A phenylalanine in a surface loop is the most distinctive residue of this site on N-(5'-phosphoribosyl)anthranilate isomerase, a tryptophan biosynthesis enzyme, here from Alphaproteobacteria. Facing it is a helical minibinder of 70 residues. All structures and outcomes below are computed predictions, so experiments might tell a different story.

Target sequence: MRRRKSRRLGRGASRPDLPSHLPSQSRCRTMLTQIYEVATPAEAEAISAIGVDHVGVLVGDGAFPRELPVSEAAAVMEAIRGPSVLSALFLSPDVAMIERMARELRPPIVHLGASNELLAPDHVSALRRSLPGVRFMRSVPVTGPEALQVARAYDGIVEWILLDSHRVGDPQIGAQGVTHDWSISRTIVETVRTPVILAGGLGPDNVKEAIRSVQPAGVDSKTKTDSEGTHSKDLVKVQAFNRAAKNG

Starting binder: PLTPEQLRRFRRLARRYLAMLREEGLSPAERRRRARAYAREAAAILGPRITEEKAQRVMRELGHRYGLDR

Here is the predicted structure of the unmutated complex.
Amino acid sequence: MRRRKSRRLGRGASRPDLPSHLPSQSRCRTMLTQIYEVATPAEAEAISAIGVDHVGVLVGDGAFPRELPVSEAAAVMEAIRGPSVLSALFLSPDVAMIERMARELRPPIVHLGASNELLAPDHVSALRRSLPGVRFMRSVPVTGPEALQVARAYDGIVEWILLDSHRVGDPQIGAQGVTHDWSISRTIVETVRTPVILAGGLGPDNVKEAIRSVQPAGVDSKTKTDSEGTHSKDLVKVQAFNRAAKNG
Amino acid sequence: PLTPEQLRRFRRLARRYLAMLREEGLSPAERRRRARAYAREAAAILGPRITEEKAQRVMRELGHRYGLDR
């Protein structure tokens, strides 16, 4: 016995959600928030309880500073509460290691941070095929206009493109008082179909302006949500960042 | 893709590079000279398709990720 697929959602009637007034366009848009580098179960529990969408962990074999092995990343993942998910960042260009570690950890998101010169779009497509059910995020540094071409090469290949752009207040000021990196980042958002996560020097004090300028699908913070002079997360700053990003 | 030997050599180079960026007391000029030497070594490891210019970009991006880009 097969139920009709045209349930309430398929009725096609102008939904009654408009009888009183037309809701503001984009008013219900959900701004994704992402926090790096979460390193302990206690941080993960607290940050997820704040309502951060992506709990970002640096994963690797210890070759680079602050990489967590899979066992520690798994403990962080187990501590996440609510609908938040782990984003596992790999800075290594070693595709075999990334695949092995991601199969062991089973993260919801694999975030690829290796240079685009060393980890090309076809390597990313192959990783995606070998890890069914995993969503992918690709970092693209925004150092100049060439970033657009790099971002376009990942369009349709990954679930998110992360732009690592200059902070507000860098010496380069455009004609409209925005940084060079944010102008290029806005152009990328307008050009690619893949959702964009804006990163690079974002914190509680500038994320609202960044969102207005770039109109990304989400925003990322690392340094500006750490305790001053450390790599440990400052939960007050994380909460302020999340609140500022989502109250837009 | 990179071979296992290229990956091993690049890993060792990258660790040395990050350690150099963390050294205190380097003048900006000395830091730039050492960075260029690392980029040349990276290009030699990574094979013929990676020019010195591309290798400089690879190494700068790595330093930036760790907040060591000057």
């Amino acid at each position: 016995m097969r139920r009709r697929k045209s349930r309430r959602l398929g009725r096609g009637a102008s939904r009654p959600d408009l009888p009183s007034h037309l809701p503001s366009q984009s008013r219900c848009r959900t701004m994704l928030t992402q926090i790096y580098e979460v390193a302990t179960p206690a941080e993960a529990e607290a940050i997820s309880a704040i309502g951060v969408d992506h709990v970002g962990v640096l994963v690797g074999d210890g070759a680079f500073p602050r990489e967590l092995p899979v066992s520690e990343a798994a403990a962080v993942m187990e501590a996440i509460r609510g609908p938040s998910v782990l984003s596992a960042l790999f800075l290594s260009p070693d595709v075999a290691m990334i695949e092995r570690m991601a199969r062991e950890l089973r993260p919801p998101i694999v975030h690829l941070g290796a240079s685009n010169e060393l980890l090309a779009p076809d390597h990313v497509s192959a990783l995606r095929r070998s890890l069914p059910g995993v969503r992918f995020m690709r970092s693209v540094p925004v150092t100049g206009p060439e970033a657009l071409q790099v971002a376009r090469a990942y369009d349709g290949i990954v679930e998110w493109i992360l732009l690592d752009s200059h902070r507000v207040g860098d010496p380069q000021i455009g004609a409209q008082g925005v940084t060079h990196d944010w102008s290029i980042s806005r152009t990328i958002v307008e050009t690619v179909r893949t959702p964009v996560i804006l990163a690079g020097g974002l914190g509680p004090d500038n994320v609202k302006e960044a969102i207005r300028s770039v109109q990304p699908a989400g925003v990322d913070s690392k340094t500006k949500t750490d305790s001053e002079g450390t790599h440990s997360k400052d939960l007050v700053k994380v909460q302020a960042f999340n609140r500022a990003a989502k109250n837009g | 893709p990179l071979t296992p030997e290229q990956l091993r050599r690049f890993r060792r180079l990258a660790r040395r590079y990050l350690a150099m960026l963390r050294e205190e007391g380097l003048s900006p000029a000395e830091r730039r000279r050492r960075a260029r030497a690392y980029a040349r070594e990276a290009a030699a490891i990574l094979g013929p398709r990676i020019t010195e210019e591309k290798a400089q970009r690879v190494m700068r991006e790595l330093g930036h990720r760790y907040g060591l880009d000057r």

Each candidate makes one or more swaps in the parent sequence, meaning the best binder so far.

## Candidate 1

Problem: Binder R11 forms a salt bridge with target D61 and rests on A63. Binder V58 sits against target S115, E117 and L118, while binder R70 has no lasting contact. If we swap in R11→H + V58→I + R70→E, does the binder hold on any differently?

Solution: Yes, it is predicted to hold on better, and this becomes the parent sequence. H11 lies against target A63 and F64 and hydrogen-bonds to S92, I58 keeps the same neighbours, and E70 stays free. Binder K54 gains a salt bridge to target E117, and binder H64 a hydrogen bond to target H166. Histidine's polar ring may suit a spot between an aromatic group and a hydroxyl, but no single swap can take the credit.

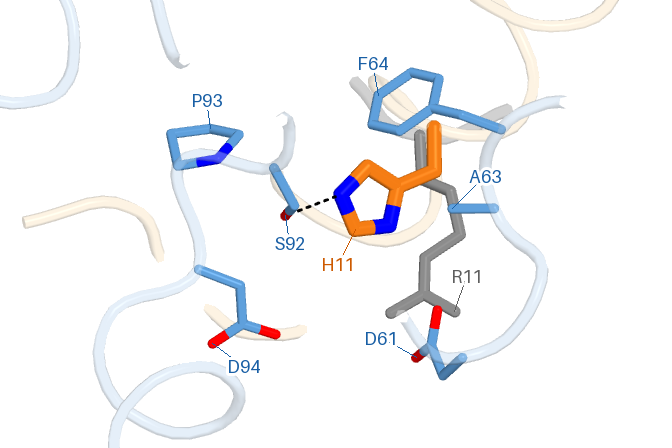
R11→H, with the old side chain gray, the new one orange, and target residues including D61, A63, F64 and S92 blue. These views use one predicted model apiece and draw its polar contacts as dashes; the text follows the consensus of the predictions, so the two can differ.

## Candidate 2

Problem: Binder H64, in the third helix, hydrogen-bonds to target D164 and H166. Is the binder improved by H64→R?

Solution: It appears not; predicted binding hardly changes, and the parent sequence stays. Arginine still leans on target H166 but makes neither hydrogen bond, suggesting that these bonds add little overall.

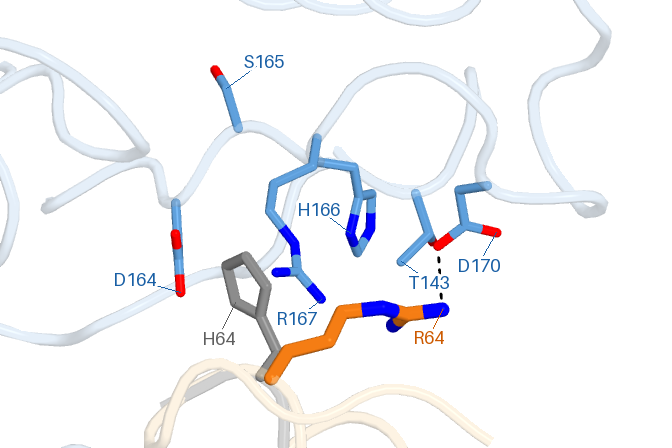
H64→R beside target D164, H166 and D170.

## Candidate 3

Problem: Binder R15, in the first helix, touches target A63. In the third, E61 and R65 touch target P141 and L91, respectively. In what direction, if any, would R15→L + E61→S + R65→K move binding?

Solution: Downward, in the model, so the swaps are dropped. L15 meets target P65 and K65 stays on target L91, but S61 has no stable partner. Binder H11 loses its bond to target S92, binder A14 leaves target F64, and binder K54 loses its salt bridge. Serine may be too short to reach target P141, though any of the swaps could contribute.

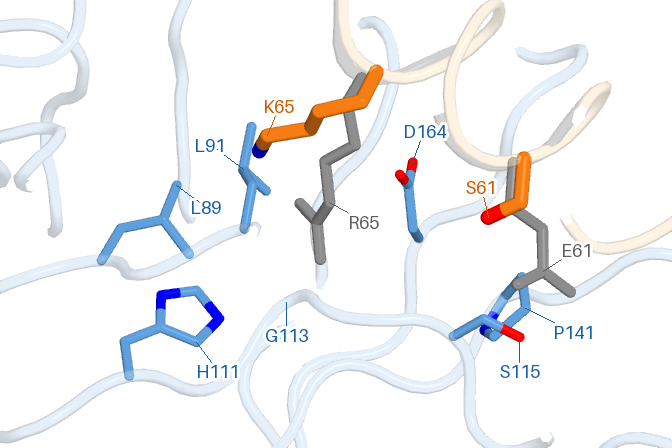
R65→K and E61→S near target L91, S115 and P141.

## Candidate 4

Problem: Binder F10, in the first helix, rests against target L118. Should I prioritize F10→A when choosing which binders to make?

Solution: No, deprioritize it; predicted binding falls sharply, and the binder can no longer be placed reliably on the target. Alanine's methyl group probably cannot replace the ring's broad nonpolar surface, which may also support the binder's own fold.

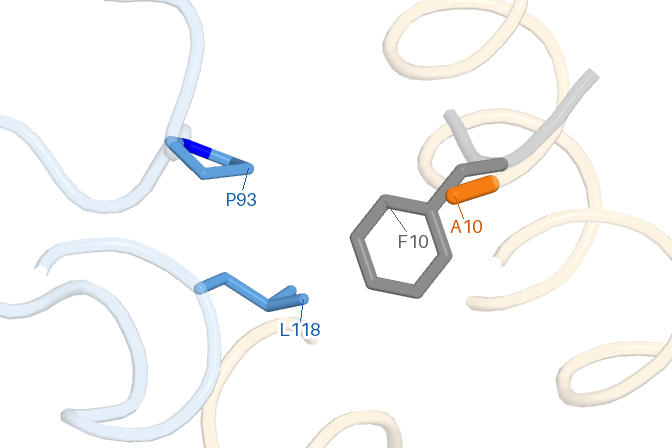
F10→A, laid onto the parent sequence's pose, with target P93 and L118.

## Candidate 5

Problem: Binder R22 grazes target P65, binder H64 bonds to target D164 and H166, and D69, in the binder's tail, has no regular partner. Does R22→W + H64→S + D69→Q leave affinity intact?

Solution: Yes, predicted affinity is about the same, and the parent sequence is kept. S64 and Q69 hydrogen-bond to the target backbone at H166 and V168, respectively. W22 finds no lasting contact, and binder Y66 slips off target F64. The gains and losses may be small or may cancel.

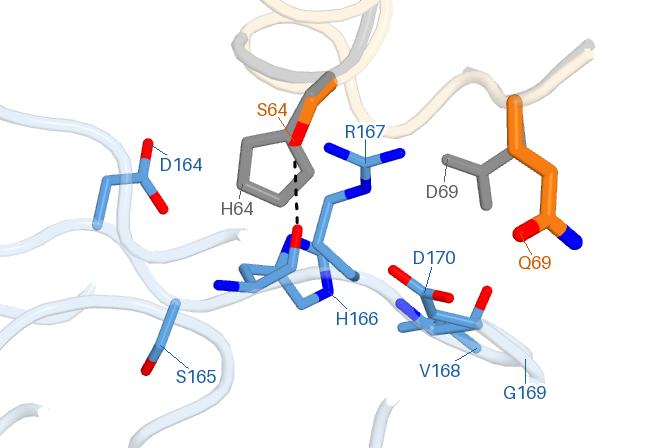
H64→S and D69→Q along target D164, H166 and V168.

## Candidate 6

Problem: Binder Y66, in the third helix, nestles among target L58, F64, P65, R66 and L91 and hydrogen-bonds to the P65 backbone. With Y66→E swapped in, does the binder hold on any differently?

Solution: Not really; the modelled hold is much as before, so Y66 stays. Glutamate touches target P65 and forms a salt bridge with target R66, while binder A14 and R15 lose their contacts with target F64 and A63. The charge pair may offset the lost packing, or the ring may simply be dispensable.

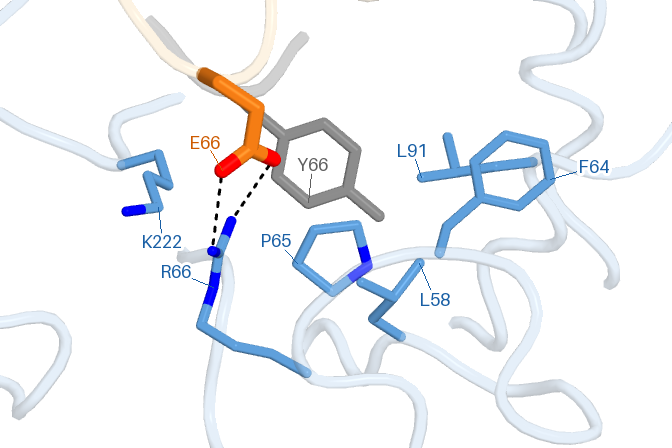
Y66→E among target F64, P65, R66 and L91.

## Candidate 7

Problem: Binder R15 touches target A63, binder R57 forms a salt bridge with target E117, and binder E61 rests on target P141. Is the binder improved by R15→T + R57→N + E61→I?

Solution: It appears not; predicted binding worsens, and the parent sequence stands. T15 bonds to the backbone of target A63 and I61 still meets target P141, but N57 loses contact, and binder H64 lets go of target D164. The missing charge pair is a plausible cause. However, candidate 3 also alters binder positions 15 and 61, so these may matter too.

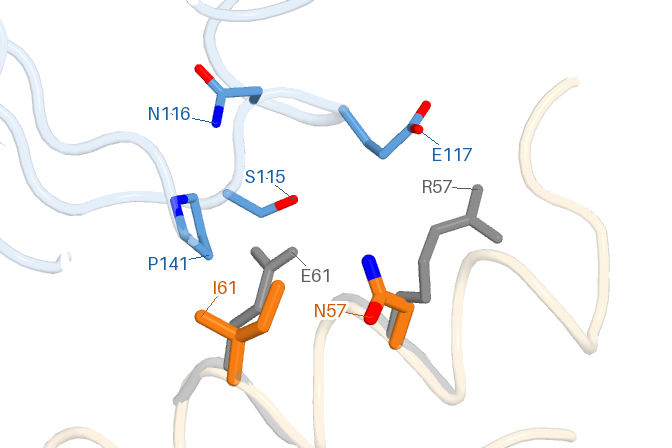
E61→I and R57→N facing target S115, E117 and P141.

## Candidate 8

Problem: Binder I58, in the third helix, lies against target S115, E117 and L118. Which way, if any, would I58→V move binding?

Solution: Neither way; computed binding stays about level, and I58 is retained. Valine touches the same residues, although the salt bridge from binder K54 and the bond from binder H64 to target H166 disappear. Since binder E70 has no steady partner, this points indirectly to H11 as the main source of candidate 1's gain.

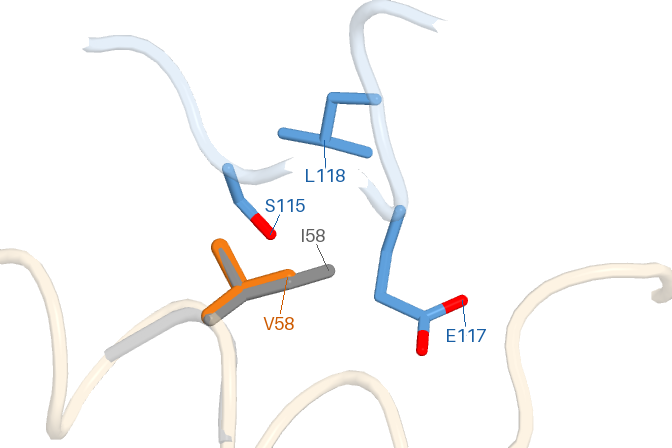
I58→V against target S115, E117 and L118.

## Candidate 9

Problem: Binder L7 touches target D94, while binder F10 and the second helix's L46 both meet target L118. Should I put L7→D + F10→M + L46→V high on my list to make?

Solution: No, set it aside; binding is expected to fall steeply. No dependable pose emerges, so new contacts cannot be read. Aspartate may repel target D94, and the other swaps may thin the nonpolar cover over target L118.

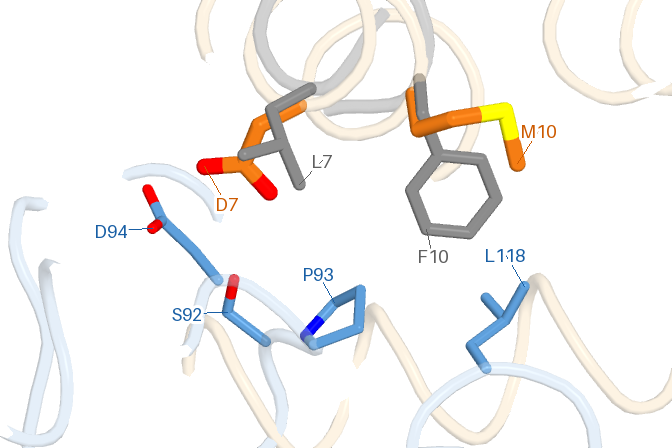
F10→M and L7→D, laid onto the parent sequence's pose, with target P93, D94 and L118.

## Candidate 10

Problem: Binder L46 meets target L118, binder L62 in the third helix meets target F64, and binder D69 has no settled contact. Does affinity stay intact with L46→I + L62→N + D69→K?

Solution: No, predicted affinity drops greatly, the binder's placement becomes uncertain, and the swaps are discarded. A polar asparagine is probably a poor substitute for leucine beside the ring of target F64, although its effect is not isolated here.

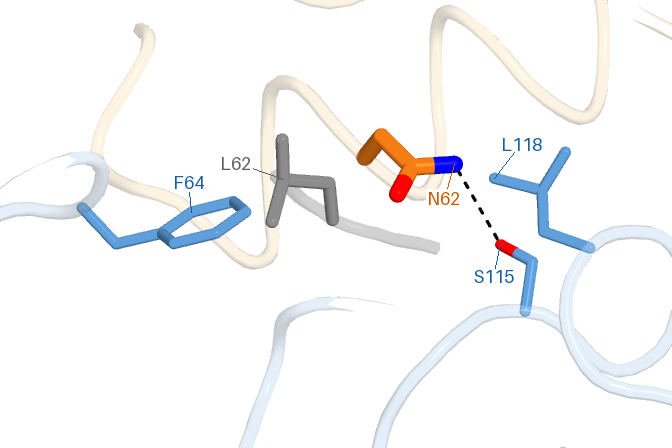
L62→N with target F64, S115 and L118.

## Candidate 11

Problem: Binder L7 touches target D94, and binder H11 engages target A63, F64 and S92. Binder Y66 lies among target L58, F64, P65, R66 and L91. If we swap in L7→H + H11→G + Y66→V, does the binder's hold change?

Solution: Yes, it is predicted to lose much of its hold, so the parent sequence remains. H7 bonds to target S92 and touches D94 and M97, but G11 only brushes target A63, and V66 makes just a backbone hydrogen bond to target R66. Binder E61 leaves target P141, and binder H64 loses its bond to target H166. Glycine is a reasonable suspect, since it removes the histidine ring and tends to destabilize helices, but the other swaps may share the blame.

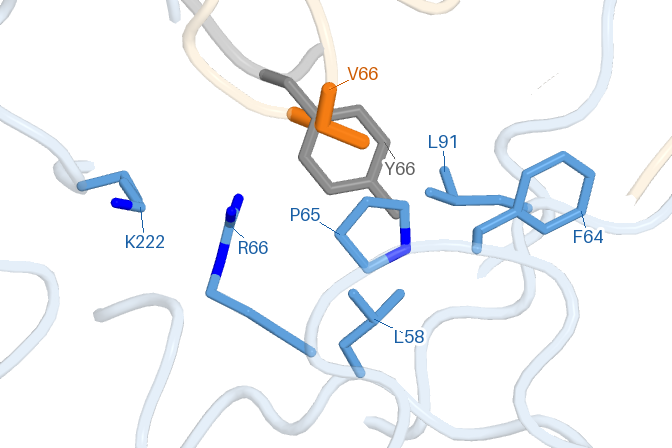
Y66→V near target F64, P65, R66 and L91.

## Candidate 12

Problem: Binder L7 touches target D94, binder K54 pairs with the charge of target E117, and binder Y66 bonds to the backbone of target P65 while packing among its neighbours. Does L7→V + K54→I + Y66→F improve the binder?

Solution: Apparently not; the prediction is essentially unchanged, and the swaps are not carried forward. V7 still touches target D94, and I54 meets target E117 without a salt bridge. Binder F66 rests on target F64, P65, R66 and L91, while binder P1 and L2 pick up target H123 and P93. Neither the lysine's charge nor the tyrosine's hydroxyl seems essential.

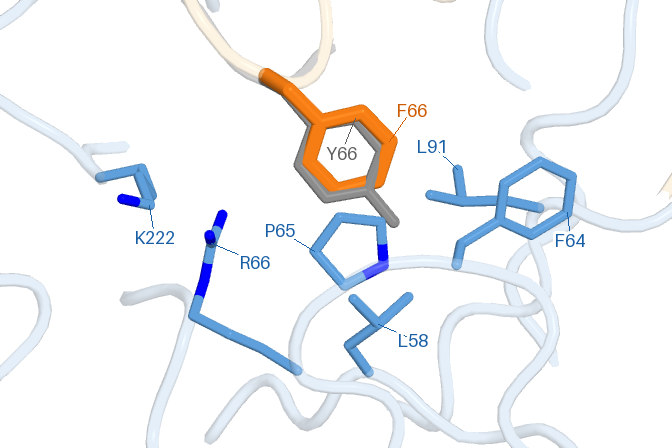
Y66→F among target L58, F64, P65, R66 and L91.

## Candidate 13

Problem: Binder P1 skims target H123, binder F10 covers target L118, and binder Y66 sits between target L91 and the loop carrying F64, P65 and R66. In what direction, if any, would P1→R + F10→Y + Y66→Q shift binding?

Solution: No clear direction; modelled binding stays put, as does the parent sequence. R1 remains at the fringe, and Y10 covers target P93 and L118. Q66 touches target P65 and L91 and hydrogen-bonds to R66, while binder H64 loses its bond to target H166. Set beside the alanine result, this suggests that binder position 10 needs bulk, which either aromatic ring can supply.

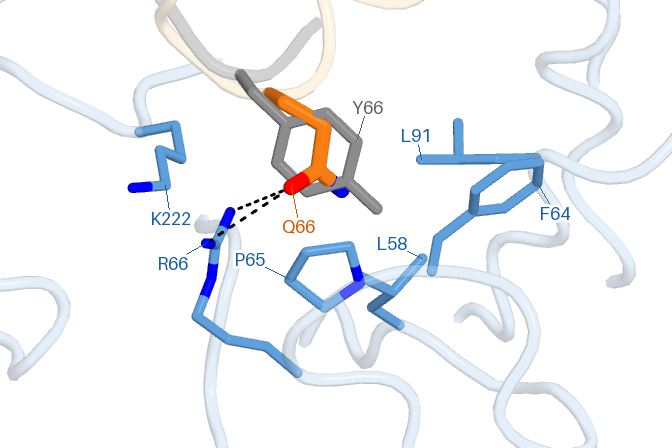
Y66→Q beside target P65, R66 and L91.

## Candidate 14

Problem: Binder L62 presses against target F64. Does L62→Y deserve priority when I choose binders to make?

Solution: No, keep the leucine; predicted binding falls a long way. Tyrosine still touches target F64, but the binder shifts. Its L7 and F10 leave target D94 and L118, and its H11 trades the bond to target S92 for one to the A63 backbone. New contacts from binder R65 to target P141 and D164 do not make up the loss. The larger side chain probably fits poorly and levers the first helix out of place.

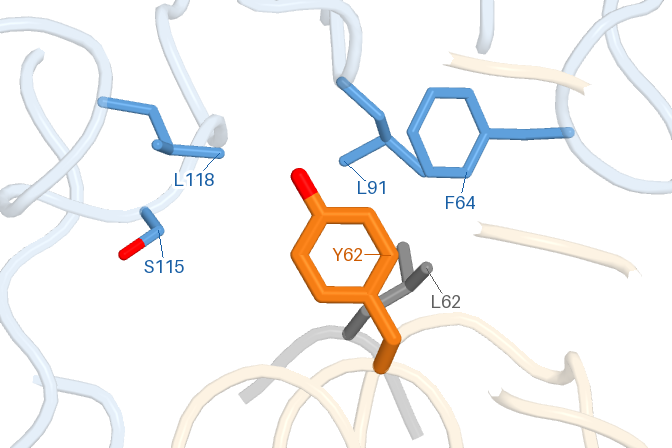
L62→Y with target F64, L91, S115 and L118.

## Candidate 15

Problem: Binder R65, late in the third helix, rests on target L91. Does R65→Y leave affinity intact?

Solution: Predicted affinity actually increases, and this becomes the parent sequence. Y65 lies against target E37, L89, L91 and K222, hydrogen-bonds to E37, and makes a backbone hydrogen bond with K222. Binder Y66 gives up its contact with target L58. Tyrosine likely suits this mixed patch because it offers a ring to the leucines and a hydroxyl to the glutamate.

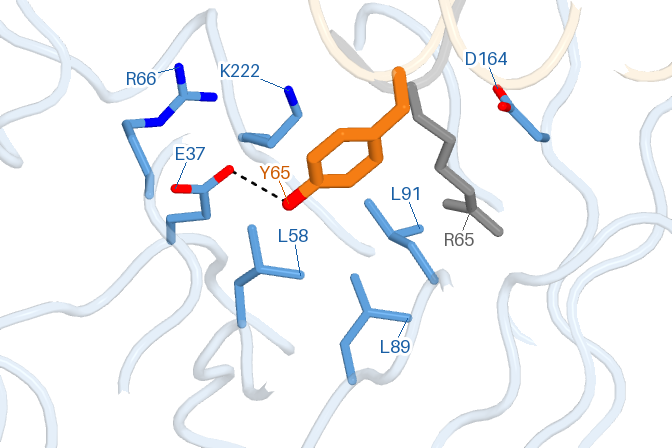
R65→Y among target E37, L89, L91 and K222.

## What the target asks of a binder

The best design overall is candidate 15, which carries R11→H + V58→I + R65→Y + R70→E. It is predicted to bind better than the starting binder, with a confidently modelled interface.

Final binder: PLTPEQLRRFHRLARRYLAMLREEGLSPAERRRRARAYAREAAAILGPRITEEKAQRIMRELGHYYGLDE

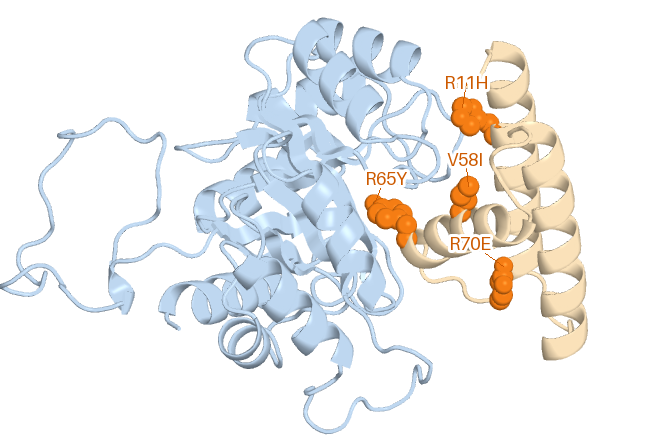
The final complex, with the target pale blue, the binder pale orange, and side chains that differ from the start as orange spheres.

The predictions favor a nonpolar centre over target L118 and F64, with an aromatic ring at binder position 10 and leucine at 62. Isoleucine and valine serve about equally at binder position 58. Around that centre, they favor tyrosine at binder position 65, reaching target E37 and the nearby leucines, and probably histidine at binder position 11, between target F64 and S92.

They also favor keeping binder position 7 nonpolar and retaining binder R15, L46, R57 and E61, though that evidence comes only from combined swaps. Binder positions 64 and 66 are more forgiving than their contacts suggest: 64 accepts arginine or serine, and 66 accepts glutamate, glutamine or phenylalanine in the candidates tried.

The clearest things to avoid in the binder are alanine at 10 and tyrosine at 62. Aspartate at 7, glycine at 11 and asparagine at 62 are also suspect, since each belongs to a combination with far weaker predicted binding.